# A nanobody against an actinomycete redoxin

The starting design is a nanobody (VHH) modelled against a redoxin family protein from Actinomycetes.

Starting nanobody: QVQLVESGGGLVQAGGSLRLSCAASGRDFAFIIMGWYRQAPGKQRELVAAIRLFEGPAYGDFVKGRFTISRGNAKNTVYLQMNSLSVEDTAVYYCAASPMRFGKGPSLEAKSFDYWGQGTQVTVSS

Target, possibly one domain of the protein: MPIARLRATDGSVVDLSDLPMGRTVVFVYPRTARPGRPMPPGWDEVVGARGCTAELCGIRDFSTRLRDSGAAGIYGLSAQDAAYQSEAAARLDLDYPLLADPTRQVGRALGLPTLTVSGTTAYRRLTLVAQDGVIEYVFHPVPAPESHAEEVARWLTARRRGGRSGRGRSRPAPDGPTA

Backbone model:
Amino acid sequence: MPIARLRATDGSVVDLSDLPMGRTVVFVYPRTARPGRPMPPGWDEVVGARGCTAELCGIRDFSTRLRDSGAAGIYGLSAQDAAYQSEAAARLDLDYPLLADPTRQVGRALGLPTLTVSGTTAYRRLTLVAQDGVIEYVFHPVPAPESHAEEVARWLTARRRGGRSGRGRSRPAPDGPTA
Amino acid sequence: QVQLVESGGGLVQAGGSLRLSCAASGRDFAFIIMGWYRQAPGKQRELVAAIRLFEGPAYGDFVKGRFTISRGNAKNTVYLQMNSLSVEDTAVYYCAASPMRFGKGPSLEAKSFDYWGQGTQVTVSS
């Protein structure tokens, strides 16, 4: 069984098969643009290939809301190597780690979908939500990368409420009207 | 807990068709693979068809284009359309599923599946 130990932009090594308790959200994305490096020819014409910078910045902008909605861990993941990931995290001022999977270990183990443009193979955009070592939901396709972090936050909120509805009082206690 | 519930089994004449369905209920998992196995008396359980979340369907060699597995519109539902049935297709048909886990890829081996239905009998008369 392939081991999913990946280098992270925060300097750690992350084993996706041995995540801590709680929900972990892994945002899988194709390929960020890097200043001074051209994208593969035809990249902008492939459905689903564009939007990585917008997605990553959206996750940063919503990271507090994601954590408040139940994401105990947040990661980006792509087949770009560690140096490429480190450049993107620094340039975009990300407050969550990006995981480098340059040999596509995770994708081959799980059968994750890919796209190929001019000889460059990348993961298609999707998001995995895991709890207790099991992926409980997959967002695929992701048609609006720029607002996807908010979509995931809403999903997390719905699952926390649904998962806790049988434990306690069912109702928020709104104040009565102020007369 | 996850429960797999099969339906659509029964008695059919040779040359006929049947459509099996399987729905998962209970805990809300993403299943990396869902499919169908069958077991005739005195034989080992064998793959009929499976559909992998990100890959195309896989079929047992004996299917030879007669059966088609598909996903339903509802999450975690699969169907098996069985055409041109023969007496050799008589068996108990089991729905099986495995949740998606980091470190566990899709496998077509029966022992790799975490959840199994109770089975539905398909009997093909001559």
């Amino acid at each position: 069984m392939p081991i999913a130990r990946l280098r992270a932009t925060d300097g750690s090594v992350v084993d996706l098969s041995d995540l801590p308790m709680g929900r972990t959200v892994v945002f899988v994305y194709p390929r960020t643009a890097r200043p001074g490096r051209p994208m593969p020819p035809g990249w902008d014409e492939v459905v689903g290939a564009r939007g990585c910078t917008a997605e990553l910045c959206g996750i940063r902008d919503f990271s507090t809301r994601l954590r408040d909605s139940g994401a105990a861990g947040i990661y980006g993941l792509s087949a770009q190597d560690a140096a490429y990931q480190s450049e993107a995290a620094a340039r975009l001022d990300l407050d969550y780690p990006l995981l480098a999977d340059p040999t596509r270990q995770v994708g081959r183990a799980l059968g994750l979908p890919t796209l190929t443009v001019s000889g460059t193979t990348a993961y298609r955009r999707l998001t995995l939500v895991a709890q207790d070592g099991v992926i409980e939901y997959v967002f695929h396709p992701v048609p609006a990368p720029e607002s996807h972090a908010e979509e995931v936050a809403r999903w997390l909120t719905a699952r926390r409420r649904g998962g806790r509805s049988g434990r306690g009082r069912s109702r928020p206690a709104p104040d009565g009207p102020t007369a | 807990q996850v429960q797999l519930v099969e339906s659509g089994g029964g008695l059919v004449q040779a040359g006929g068709s049947l459509r099996l369905s399987c729905a998962a209920s209970g805990r809300d998992f993403a299943f990396i693979i869902m499919g169908w196995y069958r077991q005739a008396p005195g034989k080992q359980r064998e793959l009929v068809a499976a559909i992998r979340l990100f890959e195309g369907p896989a079929y047992g060699d004996f299917v030879k284009g007669r059966f088609t597995i598909s996903r339903g519109n509802a999450k975690n539902t699969v169907y098996l359309q069985m055409n041109s049935l023969s007496v050799e297709d008589t068996a108990v048909y089991y729905c099986a599923a495995s949740p998606m886990r980091f470190g566990k890829g899709p496998s077509l081996e029966a022992k790799s599946f975490d959840y199994w239905g109770q089975g539905t009998q398909v009997t093909v008369s001559s």

All structures here are computer models, and all binding effects are predicted from them rather than measured. Numbering runs sequentially along each chain and follows no antibody scheme.

In the binder's CDR3, Met100 and Phe102 cover a hydrophobic target patch that includes Leu110, Leu128 and Ile135. The backbones of binder Ala30 and Met100 hydrogen-bond to the target strand carrying Ile135. Phe54 in CDR2 rests on a target loop, and Asp28 in CDR1 forms a salt bridge with target Arg159.

## 1. A30I/F102Y

Binder Ala30 lies against target Ile135 and Tyr137, and binder Phe102 occupies the hydrophobic patch. Which direction does predicted binding move with A30I/F102Y?

Downward. The mutant cannot be placed reliably. A branched side chain may crowd the strand, or a hydroxyl may suit the patch poorly, but neither effect is isolated.

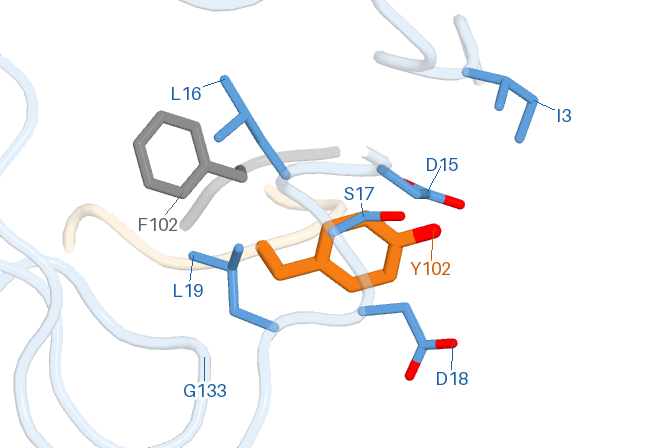
F102Y is overlaid on the earlier pose, with the old side chain gray, the new one orange, and target residues including Leu16, Ser17 and Leu19 blue. Each close-up shows one of several predicted models, with close polar atoms joined by dashes; the description keeps to bonds found in a majority of the models.

## 2. F54L

Binder Phe54 contacts target Gly111, Leu112, Pro113, Leu126 and Val138. Would you expect F54L to loosen the binder's hold?

Yes, the predicted hold loosens greatly, and no dependable pose emerges. Leucine is still hydrophobic, so the site probably favors a broad, flat ring.

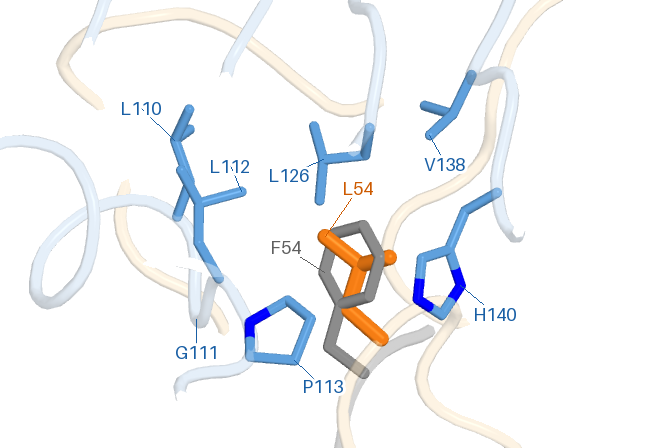
F54L is shown with target Gly111, Leu112, Pro113, Leu126 and Val138.

## 3. F54Q/P106S

Consider F54Q/P106S, which replaces the same ring along with binder Pro106, a CDR3 residue grazing target Ala109 and Leu110. Does it raise, lower or preserve binding?

It lowers predicted binding and leaves the pose uncertain. Polar glutamine may suit the nonpolar site poorly, though serine could also make CDR3 floppier.

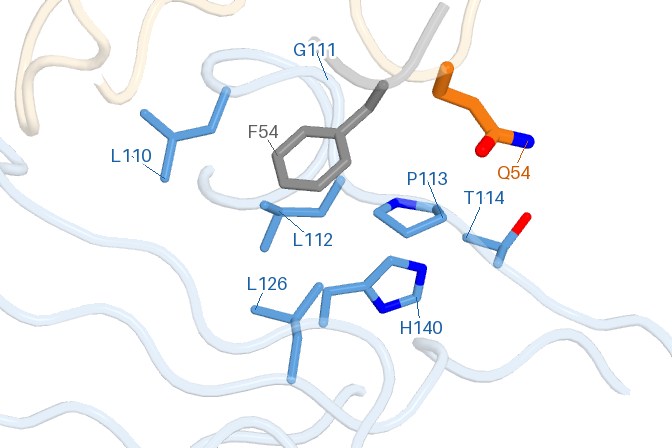
F54Q is shown with target Gly111, Leu112, Pro113 and His140.

## 4. K104M

Lys104 in CDR3 only brushes target Leu110. Does K104M weaken or strengthen binding?

It weakens predicted binding. The pose shifts, and the methionine meets target Met1. A contact at the chain's tip may be too flimsy to repay that rearrangement.

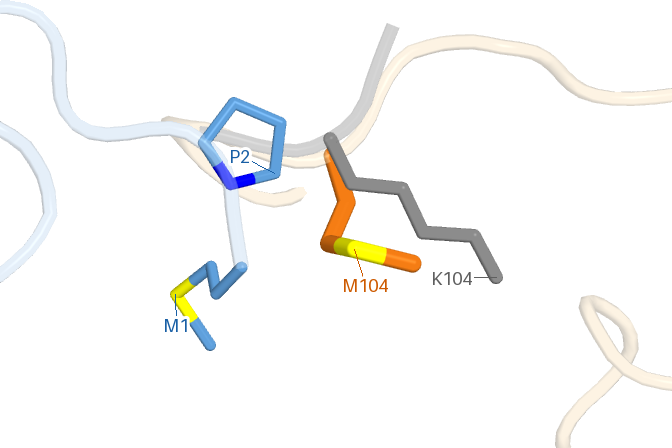
K104M is shown with target Met1 and Pro2.

## 5. D28T/F102L

Binder Asp28 pairs with target Arg159, while binder Phe102 spans the hydrophobic patch. Good or bad for binding: D28T/F102L?

Neither, by prediction, so the starting design remains the baseline. The salt bridge disappears and the binder moves. Its Leu102 reaches target Leu16, Thr24, Val26 and Ala130, and its Phe31 finds target Tyr137 and Val138. These new contacts may offset the losses.

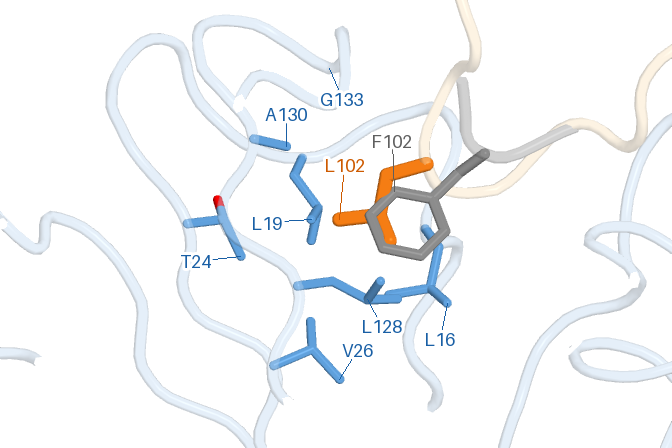
F102L is shown with target Leu16, Thr24, Val26 and Ala130.

## 6. P99A/P106F

In CDR3, Pro99 rests on target Val134, and Pro106 skims target Ala109 and Leu110. Which direction does predicted binding move with P99A/P106F?

Upward, and this mutant becomes the baseline. Both new residues touch the target only lightly, but binder Phe102 gains a backbone hydrogen bond with target Gly133 while leaving target Leu19. Proline restricts the backbone, so removing one or both may let CDR3 settle better.

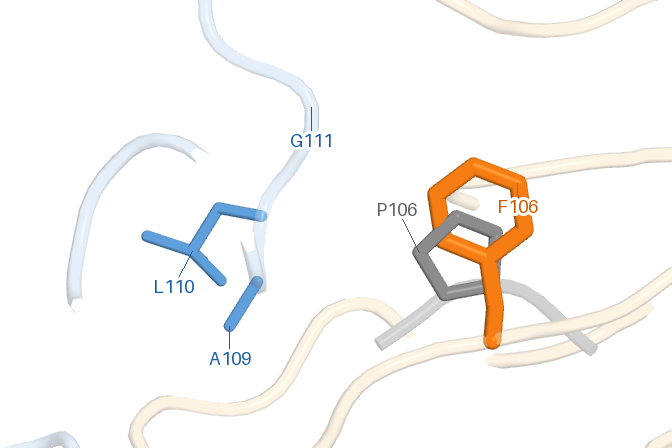
P106F is shown with target Ala109, Leu110 and Gly111.

## 7. E55G

Glu55 in CDR2 makes no lasting target contact. Would you expect E55G to loosen the hold?

No, it tightens the predicted hold and joins the baseline. Glycine makes no steady contact either, but the pose shifts and binder Phe54 leaves target Leu126. The contacts do not explain the gain; added flexibility or the loss of a charge might.

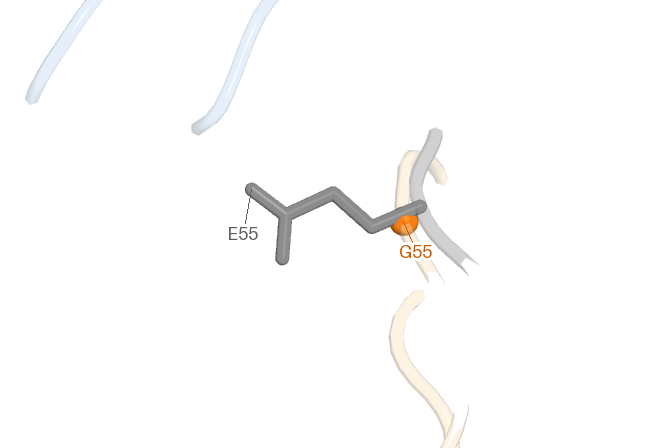
E55G is shown with no target residue near enough to draw.

## 8. F29V/F106P

Consider F29V/F106P. Phe29 in CDR1 leans on target Val134, and binder Phe106 grazes target Ala109. Does the pair raise, lower or preserve binding?

It raises predicted binding, giving a new baseline. Binder Val29 brushes target Ile135 and Glu136, while the restored proline stays peripheral. In the shifted pose, binder Ala30 gains a backbone hydrogen bond with target Glu136, and binder Met100 takes over from Phe54 at target Val138. The smaller valine may help CDR1 fit the strand, though either replacement could be responsible.

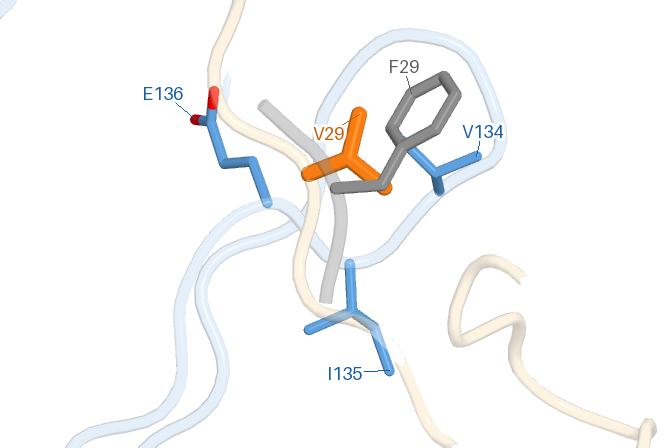
F29V is shown with target Val134, Ile135 and Glu136.

## 9. R27V

Arg27 in CDR1 makes only glancing contact with target Asp132 and Val134. Does R27V weaken or strengthen binding?

It weakens predicted binding sharply. Valine finds no steady partner, and the binder shifts, losing its Asp28 salt bridge to target Arg159 and its Ala30 backbone bond to target Ile135. Arginine may help position CDR1, perhaps through attraction to the nearby target aspartate.

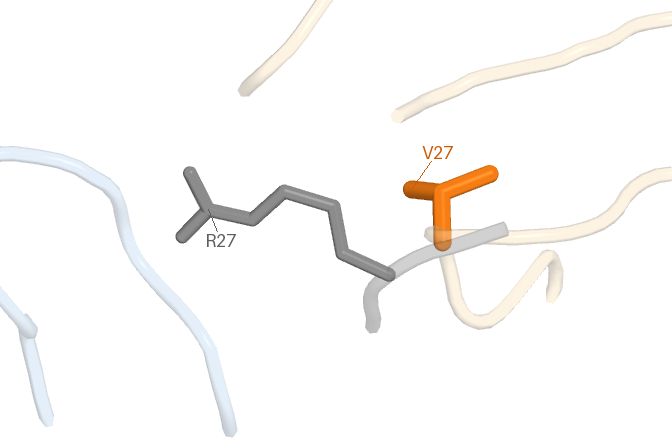
R27V is shown with the old binder overlaid on the new pose and no target residue near enough to draw.

## 10. F102L

Binder Phe102 now contacts target Leu16, Ser17, Val106, Leu110, Leu128 and Ile135. Good or bad for binding: F102L alone?

Bad, by prediction. In a shifted pose, leucine touches target Ala4, Ser17 and Leu110, apparently covering the patch less fully. Its tolerance in mutant 5 may reflect that mutant's different pose and sequence.

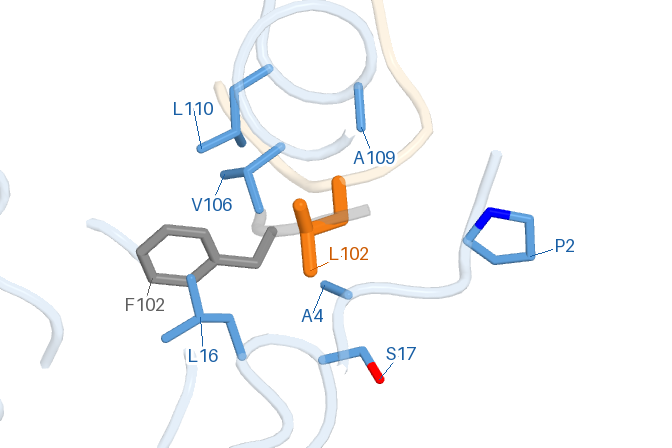
F102L is shown with target Ala4, Leu16, Ser17 and Leu110.

## 11. D28N

Binder Asp28 pairs with target Arg159 but also lies near the target's negative Glu136. Which direction does predicted binding move with D28N?

It stays about flat, and the baseline stands. Asparagine only brushes both residues, so losing an attraction and a repulsion together may roughly balance out.

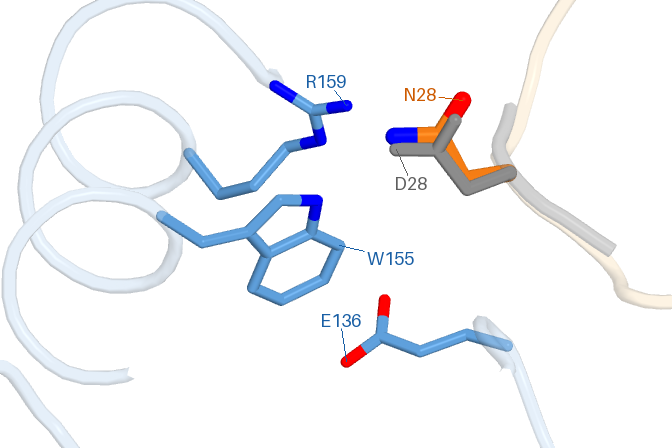
D28N is shown with target Glu136, Trp155 and Arg159.

## 12. F102L/G103S

Binder Phe102 fills the patch, and its neighbor Gly103 skims target Met1, Pro2 and Ala109. Would you expect F102L/G103S to loosen the hold?

Yes, the predicted hold loosens greatly. Leucine retains only target Leu16 and Ile135, while serine meets target Ser17. The drop exceeds that of F102L alone, suggesting that glycine's flexibility helps, at least beside leucine.

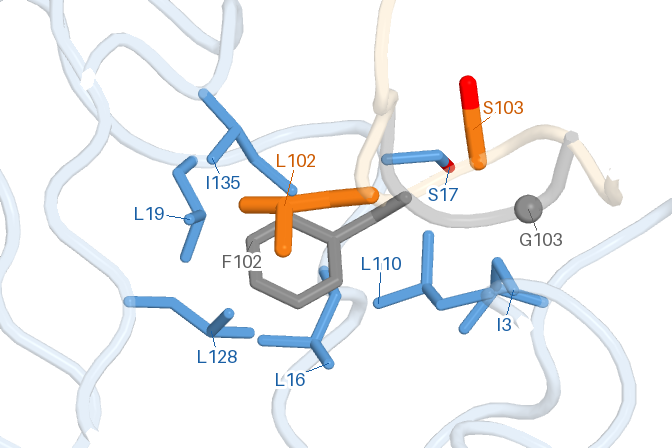
F102L/G103S is shown with target Leu16, Ser17, Leu110 and Ile135.

## 13. I32P/R101H

Consider I32P/R101H. Ile32 in CDR1 contacts target Leu110, and Arg101 in CDR3 lies against target Val134. Does the pair raise, lower or preserve binding?

It lowers predicted binding steeply, leaving no trustworthy pose. Proline may distort CDR1, or histidine may lack arginine's reach; their effects cannot be separated.

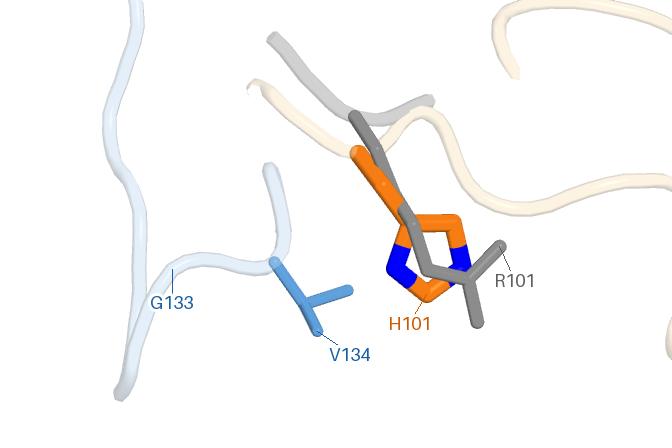
R101H is shown with target Gly133 and Val134.

## 14. I33V/F102L

Ile33 in CDR1 has no consistent target contact, whereas binder Phe102 sits in the patch. Does I33V/F102L weaken or strengthen binding?

It greatly weakens predicted binding. The binder shifts, its Leu102 meets target Met1, Ser17 and Leu110, and its Met100 loses the backbone bond to target Ile135. Valine has no steady target partner, so the drop beyond F102L alone may reflect poorer internal support for the loops.

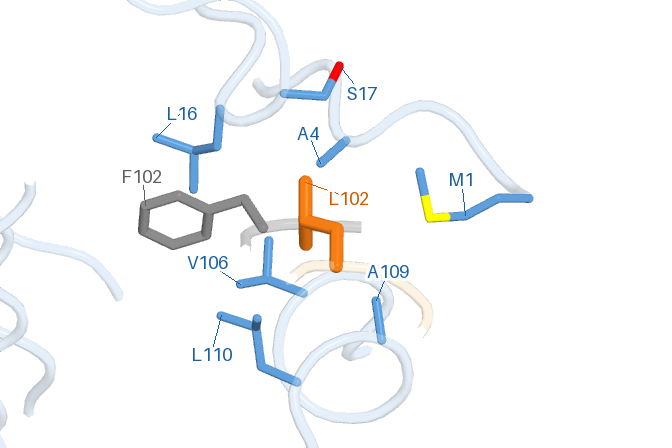
F102L is shown with target Met1, Ser17 and Leu110.

## 15. D28V/G105V

Binder Asp28 sits by target Glu136 and Arg159, and Gly105 in CDR3 shares a backbone hydrogen bond with target Ala109. Good or bad for binding: D28V/G105V?

Neither, by prediction, so the baseline stays. The salt bridge is lost, and binder Val105 rests against target Ala109 without the hydrogen bond. New contacts, including binder Val29 with target Val134 and binder Phe54 with target Val138, may compensate.

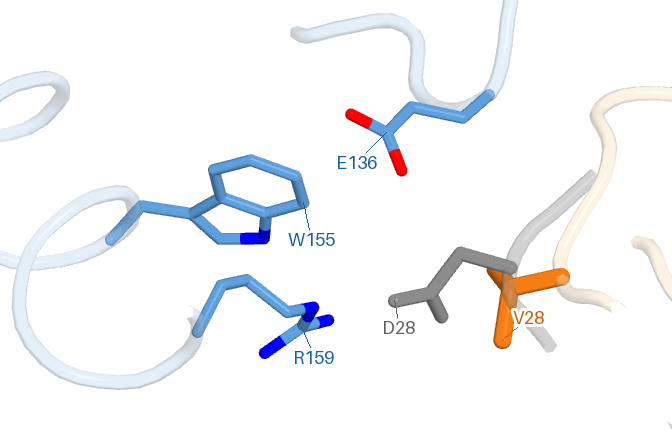
D28V is shown with target Glu136, Trp155 and Arg159.

## What this target favors

The best design is mutant 8, which carries F29V/E55G/P99A and is predicted to bind far better than the start.

Final nanobody: QVQLVESGGGLVQAGGSLRLSCAASGRDVAFIIMGWYRQAPGKQRELVAAIRLFGGPAYGDFVKGRFTISRGNAKNTVYLQMNSLSVEDTAVYYCAASAMRFGKGPSLEAKSFDYWGQGTQVTVSS

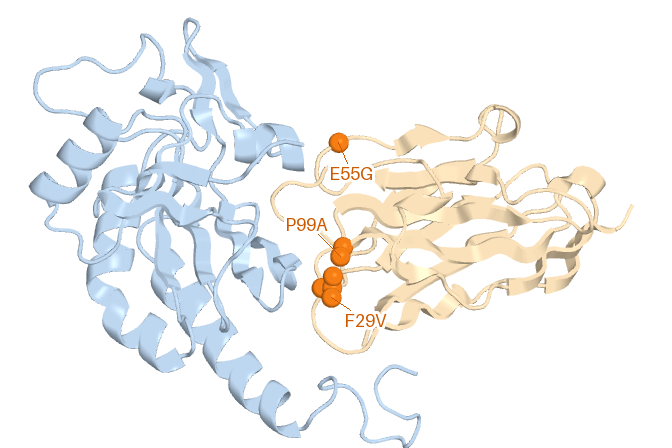
The final complex shows the target in pale blue, the binder in pale orange, and side chains that differ from the start as orange spheres.

The predictions favor phenylalanine at binder position 54, against the target's Gly111–Pro113 loop, and at 102, in the hydrophobic patch. Binder Ala30 and Met100 hold the target strand through backbone hydrogen bonds, and nonpolar Met100 and Ile32 also cover target Leu110. Binder Arg101 and Lys75 lay long side chains against target Val134 and Tyr137, respectively.

Around this core, the predictions favor smaller residues at binder positions 29, 55 and 99, though only Gly55 is tested alone. Position 28 can do without its salt bridge. The predictions argue against giving up either aromatic ring, and for caution at binder Arg27, Ile33, Gly103 and Lys104, where little direct contact does not make a replacement harmless.